Engineer: The target is a Mucilaginibacter protein containing an RNA polymerase alpha subunit C-terminal domain. Its site is a mostly helical surface with a few loop residues, and the binder is an antibody Fv.

Target: MIRSFTEDSVDLMLLEHTKKAELHERLTGKWKSQPELSYFKVQIEDIDMFPKRLILALKRQKVNNVQDLLSLAYKDLIVLPNIGKKSYHLILVFLTQMTHKMFV

Starting design: VH: QVQLVQSGAEVKKPGSSVKVSCKASGGIFRNLEISWVRQAPGQGLEWMGGIITFLDLANYAQKFQGRVTITADESTSTAYMELSSLRSEDTAVYYCARDLFSDVSGFLSAAWYLDIWGQGTTVTVSS VL: QSALTQPASVSASPGQSITISCTGTSSDDDFFDFVSWYQQHPGKAPKLLIFDVNKRPSGVSHRFSGSKSGNTASLTISGLQAEDEADYYCASLDFDFAWVFGTGTKVTVL

Here is the predicted structure of the unmutated complex.
């Protein structure tokens, strides 16, 4: 029951992210059973679609490569400092592309 | 050459449901996503939702959340869109389209676009 | 959830060029990195013309070109021909992976 969520921005944020959380879980789940792959070593700064400010924010949080990025749960991703709505959307786009290329 | 072939026209009463099929032929069904787009007479295109088939994960436009269900059957290469609680304003042509995730720019870039469209299914809702 | 804004109609004579604009709302609500354009003749399904802002699929005439500046994408049709008379729609993904279509532009060849 969500009685006070109109005044509780955390509850509204969680409801807003439900579909993105499910997408993220299904994407990262495809990778959990894989042996170590060369894609895991791809550095964040080599991801062309990521702007410099996103790269810097990720590296400040010790997210340096794709393996580090895949290790984050969605809830951990959305609370990273200096990571806003556009930035975690770009991360989901990247993960969708990478997962499709590897598994389809 | 992939083609999307949709089920035939339907006439429905208000309050009922319609289920439109979209069969992929001549290619691989398990590409990224099948989207459903409708167009009321004289109106523009309106995205209803889609399914990412390799994840078995549907996503719906907020307007249709709760009334639309999108599924896929890989064994028959067919996607389905079911719209419930039909009203007269649901009268439209319903299209399926392949939402292609393209690697045209290389490994680390992405593009999404609707490259192949079904022929459309006319659904008329009248009393 | 808002549609992308396009002019309702544009007309020109054969051989002229036209440009159709497609404007999103604020940059925080629209994600214009994946803009695509679709042509629709009466009674027909839409057909992809331009993807990824400015790329043409195989078989689409070089008379069609796309560009983007800020929160506005543009489709240019050069050397206008009678068969270009159709409805044109832009589209982009929003931040929830939902397609958002433009309001549509009817092109009339005079």
């Amino acid at each position: 029951m969500i009685r006070s969520f109109t005044e509780d921005s955390v509850d509204l944020m969680l409801l807003e992210h439900t579909k993105k959380a499910e997408l993220h879980e299904r994407l990262t789940g495809k990778w959990k059973s894989q042996p170590e792959l060369s894609y895991f070593k791809v550095q964040i700064e080599d991801i062309d679609m990521f702007p410099k400010r996103l790269i810097l924010a990720l590296k400040r949080q010790k997210v340096n490569n794709v393996q580090d990025l895949l290790s984050l749960a969605y809830k951990d991703l959305i609370v990273l400092p200096n990571i806003g709505k556009k930035s975690y959307h770009l991360i989901l786009v990247f993960l969708t592309q990478m997962t499709h290329k590897m598994f389809v | 050459q992939v083609q999307l072939v949709q089920s035939g026209a339907e006439v429905k009463k208000p309050g009922s449901s319609v289920k439109v099929s979209c069969k992929a032929s001549g290619g691989i069904f398990r590409n990224l996503e099948i989207s459903w787009v409708r167009q009321a007479p004289g109106q523009g295109l309106e995205w209803m939702g889609g399914i990412i088939t390799f994840l078995d994960l549907a996503n719906y436009a907020q307007k249709f959340q709760g009334r639309v269900t999108i599924t896929a059957d890989e064994s028959t290469s067919t996607a389905y869109m079911e719209l419930s609680s039909l009203r007269s304003e649901d009268t439209a042509v319903y299209y399926c389209a392949r939402d292609l995730f393209s690697d045209v720019s290389g490994f680390l870039s992405a593009a999404w676009y609707l490259d192949i469209w079904g022929q459309g299914t006319t659904v008329t809702v009248s009393s | 959830q808002s549609a992308l804004t396009q002019p309702a109609s544009v007309s020109a004579s054969p051989g002229q060029s036209i440009t159709i604009s497609c404007t999103g709302t604020s940059s925080d609500d629209d994600f214009f990195d994946f803009v695509s354009w679709y042509q629709q003749h009466p009674g027909k399904a839409p057909k992809l013309l331009i993807f990824d802002v400015n790329k043409r699929p195989s078989g689409v005439s070089h008379r069609f070109s796309g560009s983007k500046s800020g929160n506005t994408a543009s489709l240019t049709i050069s050397g206008l021909q009678a068969e270009d008379e159709a409805d044109y729609y832009c589209a982009s993904l929003d931040f929830d992976f939902a397609w958002v279509f433009g309001t549509g532009t009817k092109v009339t060849v005079l």

Analyst: Every structure and binding change here is a computational prediction, unconfirmed by measurement. H: and L: mark the binder's heavy and light chains, each numbered sequentially, and residues without a prefix are the target's.

Engineer: The first round is H:L108→R, in CDR-H3. Does it compromise binding?

Analyst: No, it strengthens predicted binding. The leucine rests against I47 and F94, whereas the arginine only grazes D48 and M49. Nearby, H:S102 gains a hydrogen bond to Q97 as H:S109 loses its own, and H:V104 settles against Q97 and K101. A positive charge near acidic D48 may help, as may the rearranged loop contacts. The swap joins the running best.

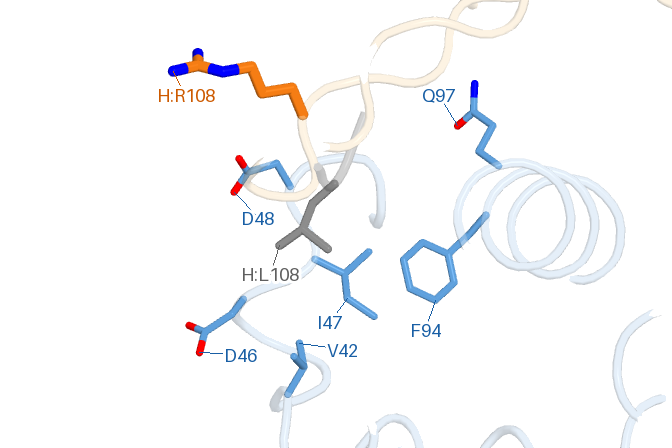
H:L108→R near I47, D48, F94 and Q97, with the old side chain gray, the new one orange and target residues blue. These views use one predicted model apiece and draw its polar contacts as dashes; the text follows the consensus of the predictions, so the two can differ.

Engineer: Does H:F107→K, next door, gain or lose affinity?

Analyst: It loses a great deal of predicted affinity. The phenylalanine lies against Y39, V42 and F94, and its backbone hydrogen-bonds to that of D48. The variant cannot be placed reliably, so its contacts are unknown, but a charged chain probably suits that hydrophobic patch poorly.

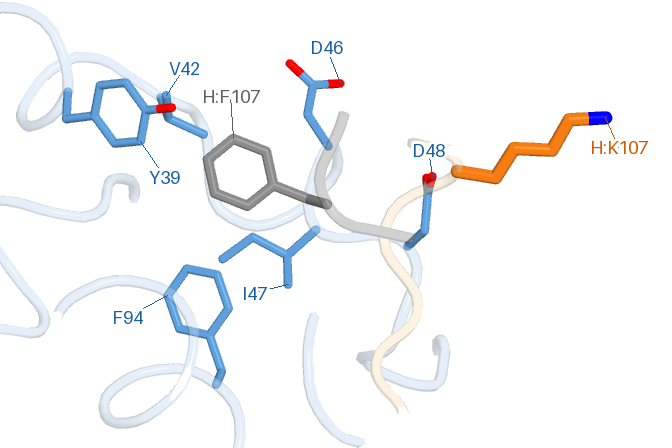
H:F107→K laid onto the earlier design's pose, near Y39, V42, D48 and F94.

Engineer: Is it fair to say that L:F95→N, in CDR-L3, outperforms the running best?

Analyst: No, it is predicted to fall far short. The ring sits against K85, K86 and H89, while the backbone hydrogen-bonds to K20. With asparagine, no dependable binding mode emerges. Lysines have long hydrocarbon stems that a ring can cover, and a short amide likely cannot do the same.

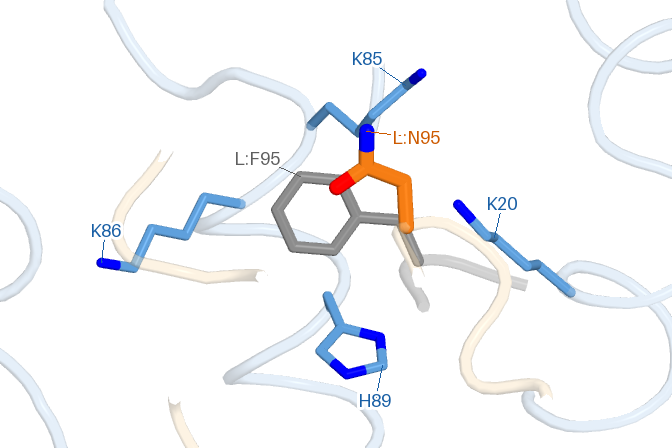
L:F95→N laid onto the earlier design's pose, near K20, K85, K86 and H89.

Engineer: If I pass over L:F95→R, do I miss a better binder?

Analyst: No, computed binding declines sharply, and the pose is again uncertain. Arginine restores length, but it would bring positive charge to the ring's place beside K85 and K86. Both swaps suggest that this spot prefers a broad, uncharged surface.

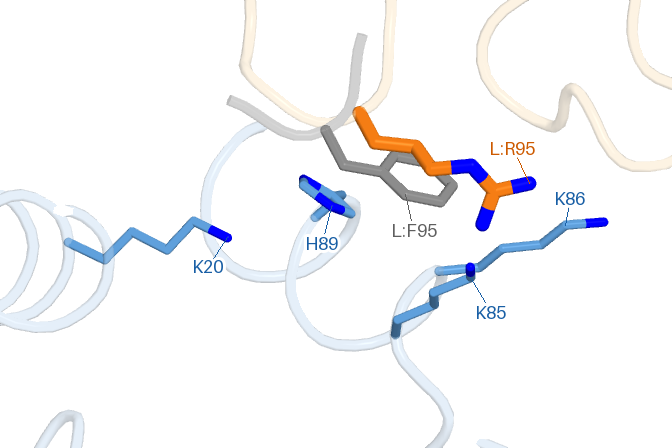
L:F95→R with K20, K85, K86 and H89.

Engineer: Is binding diminished when H:A110→S and L:F97→L come together?

Analyst: Yes, greatly, in the prediction. In the running best, H:A110 in CDR-H3 touches M49, and L:F97 in CDR-L3 nestles among L23, H89, L92 and V93. The variant has no trustworthy placement. Serine adds polarity beside a methionine, and leucine offers less surface than the ring, so either could be responsible.

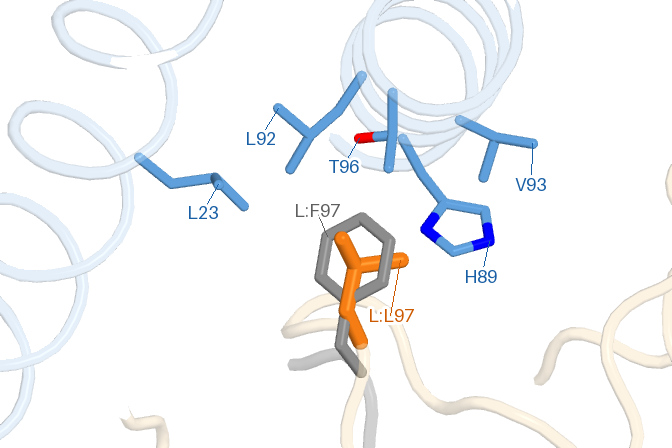
L:F97→L with L23, H89, L92 and V93.

Engineer: Briefly, H:V104→F plus H:A110→V, and binding?

Analyst: Badly impaired, as modelled. Before the swaps, H:V104 leans on Q97 and K101, and H:A110 on M49. Afterward, the complex is too uncertain to read. Both swaps add bulk to CDR-H3, so crowding is plausible, but I cannot pin it on either one.

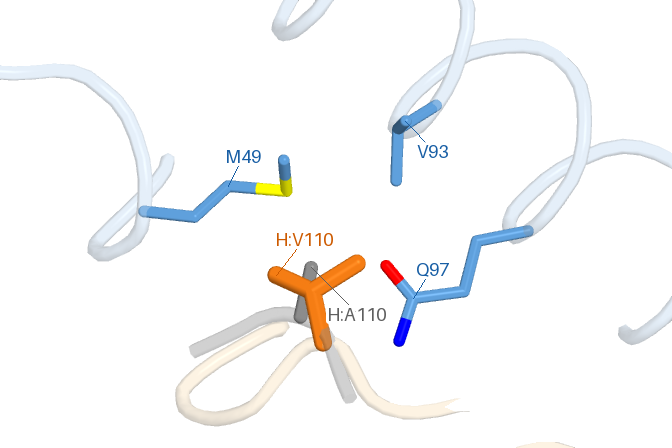
H:A110→V with M49, V93 and Q97.

Engineer: Tell me if H:F54→A, in CDR-H2, compromises binding.

Analyst: Yes, predicted binding suffers severely. The phenylalanine covers T99, H100 and V104 at the target's C-terminal end. The alanine variant finds no convincing pose, presumably because a methyl group cannot span the surface the ring covers.

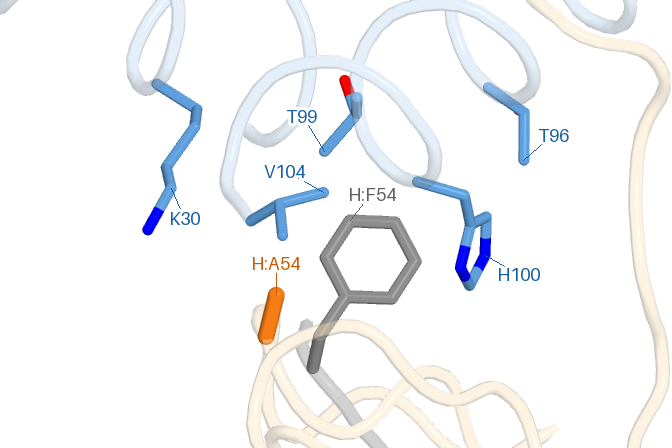
H:F54→A with K30, T99, H100 and V104.

Engineer: Does L:F97→S gain or lose affinity?

Analyst: Its expected affinity drops steeply. Here the ring that contacts L23, H89, L92 and V93 is changed alone, and that is enough to leave the binding mode unresolved. I infer that a small hydroxyl side chain is a poor filler for this largely hydrophobic patch.

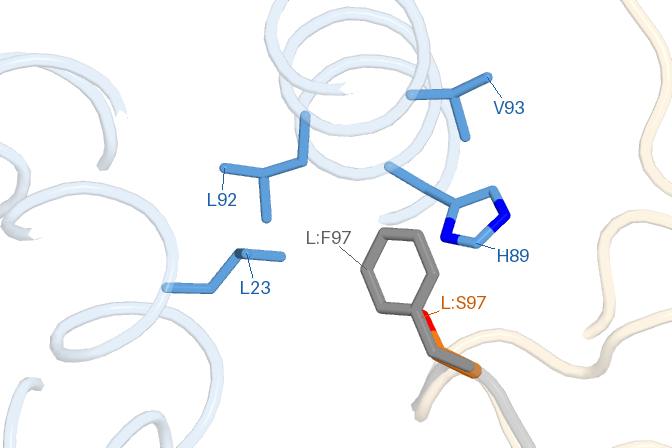
L:F97→S laid onto the earlier design's pose, near L23, H89, L92 and V93.

Engineer: Would you say H:F54→R with H:A111→F outperforms the running best?

Analyst: No, it is computed to do far worse, with no reliable pose. Arginine replaces the ring on T99, H100 and V104 with a flexible, charged chain. H:A111 in CDR-H3 hydrogen-bonds to Q97 through its backbone, an arrangement that a bulky ring might disturb. The earlier alanine swap makes H:F54 a suspect, but this round does not separate the effects.

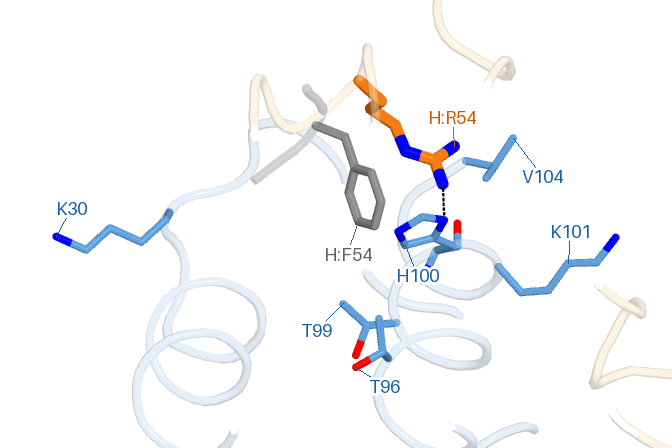
H:F54→R with K30, T99, H100, K101 and V104.

Engineer: If I pass over H:L57→W with H:F107→Y, do I miss a better binder?

Analyst: Yes, the pair is predicted to bind far better. In CDR-H2, tryptophan keeps the leucine's contacts with E22 and L23, extends over K19 and hydrogen-bonds to its backbone. An indole offers both a wider face and an NH donor. The tyrosine only brushes F94 in this model, without the phenylalanine's fuller packing or backbone bond to D48.

Elsewhere, backbone hydrogen bonds form from H:A58 to K19 and from L:F95 to H89, and H:Q62 meets L12. The bonds from H:N59 to K19 and H:S102 to Q97 go, as does the contact of H:A110 with M49. Neither swap is tested alone, so the credit belongs to the pair, and both join H:R108 in the running best.

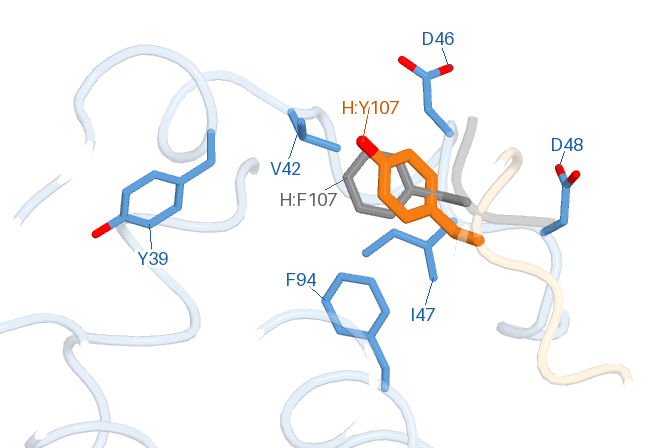
H:F107→Y with Y39, V42, D48 and F94.

Engineer: Is binding diminished with H:R108→F?

Analyst: Yes, modelled binding is weaker. The arginine lightly touches D48, M49 and Q97. Phenylalanine instead presses against F94, and H:D103 picks up contact with K101, so added packing does not guarantee improvement. Leucine and phenylalanine both reach F94 and both trail arginine, which suggests that a polar, positive side chain near D48 matters more. Arginine stays.

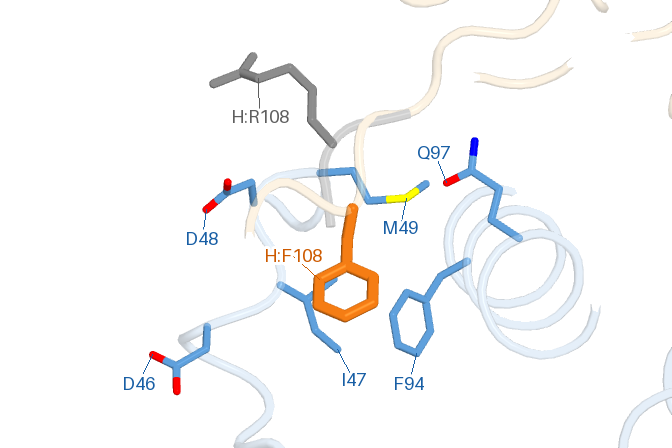
H:R108→F with D48, M49, F94 and Q97.

Engineer: In short, what do H:R30→S and L:D94→G together do to binding?

Analyst: They are predicted to impair it heavily. H:R30 in CDR-H1 just skims V104, and serine makes no lasting contact. In CDR-L3, L:D94 and its glycine replacement both graze H89. These small direct changes hardly explain the result.

Farther away, H:W57 and H:A58 lose their hydrogen bonds to K19, and L:F95 loses its bond to H89, although H:R108 gains contact with D48 and a backbone bond to M49, which H:A110 also touches again. Glycine may loosen its loop, but either swap could contribute.

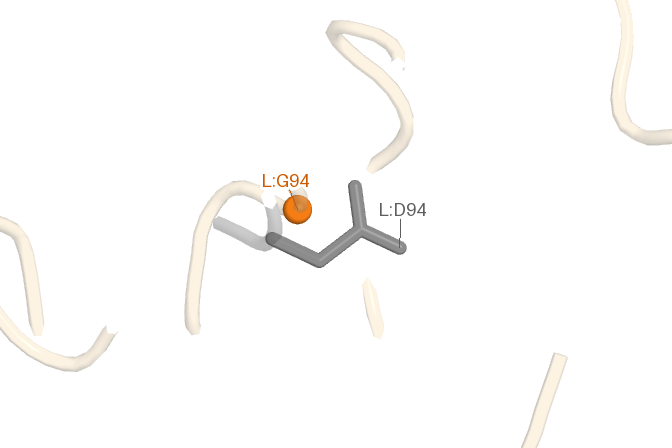
L:D94→G, with no target residue close enough to be drawn.

Engineer: Does H:Y107→K combined with L:F32→P compromise binding?

Analyst: Yes, the expected loss is large. Tyrosine's light touch on F94 gives way to a lysine with no stable contact. Neither L:F32 in CDR-L1 nor its proline replacement holds on to the target, yet the pose shifts and L:F95 loses its backbone bond to H89. Proline restricts the backbone and might reshape the loop, though this round alone cannot apportion the loss.

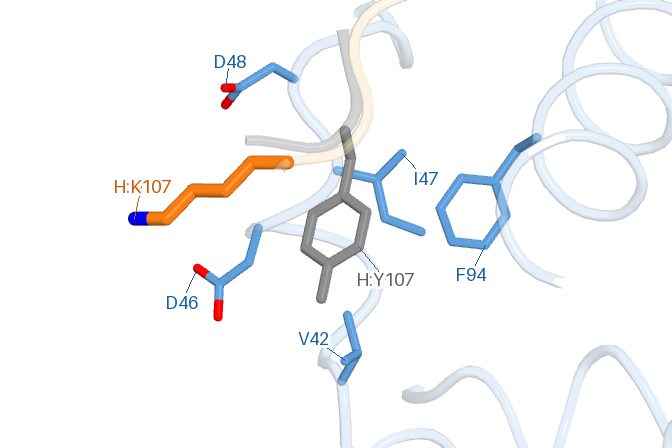
H:Y107→K from the paired swap, with V42, I47, D48 and F94.

Engineer: Does H:Y107→K by itself gain or lose affinity?

Analyst: It loses predicted affinity. Again the brush with F94 disappears, along with the bond from L:F95 to H89. Lysine now trails both aromatic residues at this position, consistent with a preference for a ring. The loss is smaller than in the paired round, suggesting that the proline adds harm there. The running best is unchanged.

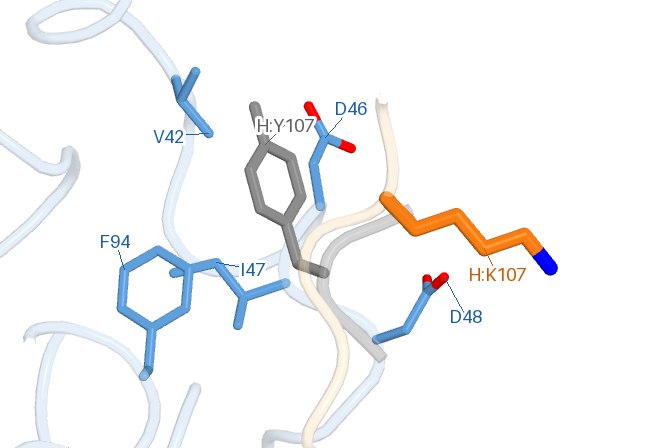
H:Y107→K alone, with V42, I47, D48 and F94.

Engineer: Is it fair to say that L:F34→Y, in CDR-L1, outperforms the running best?

Analyst: Yes, it is predicted to bind better. Phenylalanine contacts V93, whereas tyrosine lies against H89 and hydrogen-bonds to it. The likely benefit is a hydroxyl that can pair with histidine while the ring is preserved. H:W57 also gains contact with R26, H:R108 settles against D48, and the H:S109 backbone bonds to Q97. The swap is kept.

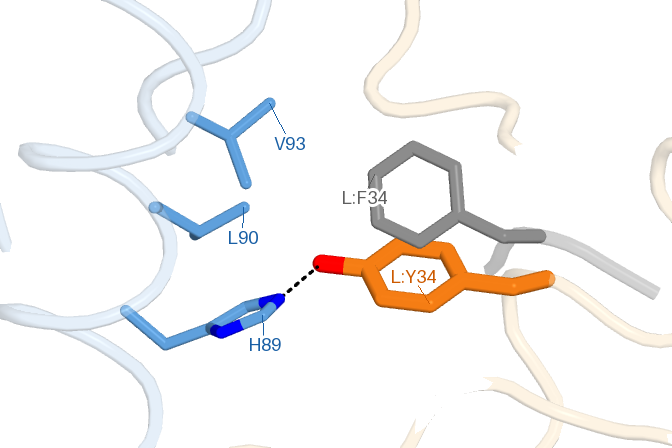
L:F34→Y with H89, L90 and V93.

Engineer: Which design is best overall?

Analyst: The one carrying H:L57→W, H:F107→Y, H:L108→R and L:F34→Y. It is predicted to bind far better than the starting design, and its interface is modelled with confidence.

Final design: VH: QVQLVQSGAEVKKPGSSVKVSCKASGGIFRNLEISWVRQAPGQGLEWMGGIITFLDWANYAQKFQGRVTITADESTSTAYMELSSLRSEDTAVYYCARDLFSDVSGYRSAAWYLDIWGQGTTVTVSS VL: QSALTQPASVSASPGQSITISCTGTSSDDDFFDYVSWYQQHPGKAPKLLIFDVNKRPSGVSHRFSGSKSGNTASLTISGLQAEDEADYYCASLDFDFAWVFGTGTKVTVL

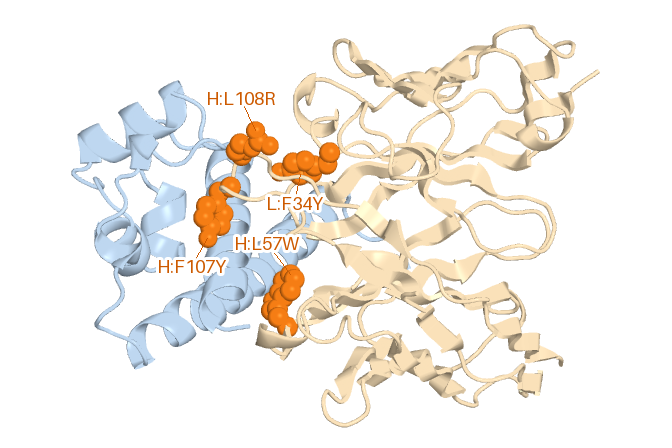
The whole final complex, with the target pale blue, the binder pale orange and the side chains that differ from the start as orange spheres.

Engineer: So what does this target want from a binder?

Analyst: The predictions favor aromatic rings spread across the site: H:F54 on T99, H100 and V104, L:F95 against K85, K86 and H89, and L:F97 among L23, L92 and V93. They also favor a ring at H:107, where the final model has tyrosine against Y39, F94, Q97 and M98, although that packing varies between models.

Rings that can also hydrogen-bond appear to suit other spots, namely L:Y34 at H89 and H:W57 at the K19 backbone, the latter judged only alongside H:Y107. At H:108, beside D48, arginine is favored over leucine or phenylalanine. Backbone bonds from CDR-H2 to R26 and K30, and salt bridges from L:D33 to K86 and L:D96 to K20 and K85, surround these contacts, though no swap tests them directly.

The predictions argue against trading the rings at H:54, H:107, L:95 or L:97 for the small or positively charged side chains tried there. More tentatively, since the evidence comes from paired swaps, they discourage extra bulk at H:V104, H:A110 and H:A111, and glycine or proline in the light-chain loops, even at positions that scarcely meet the target.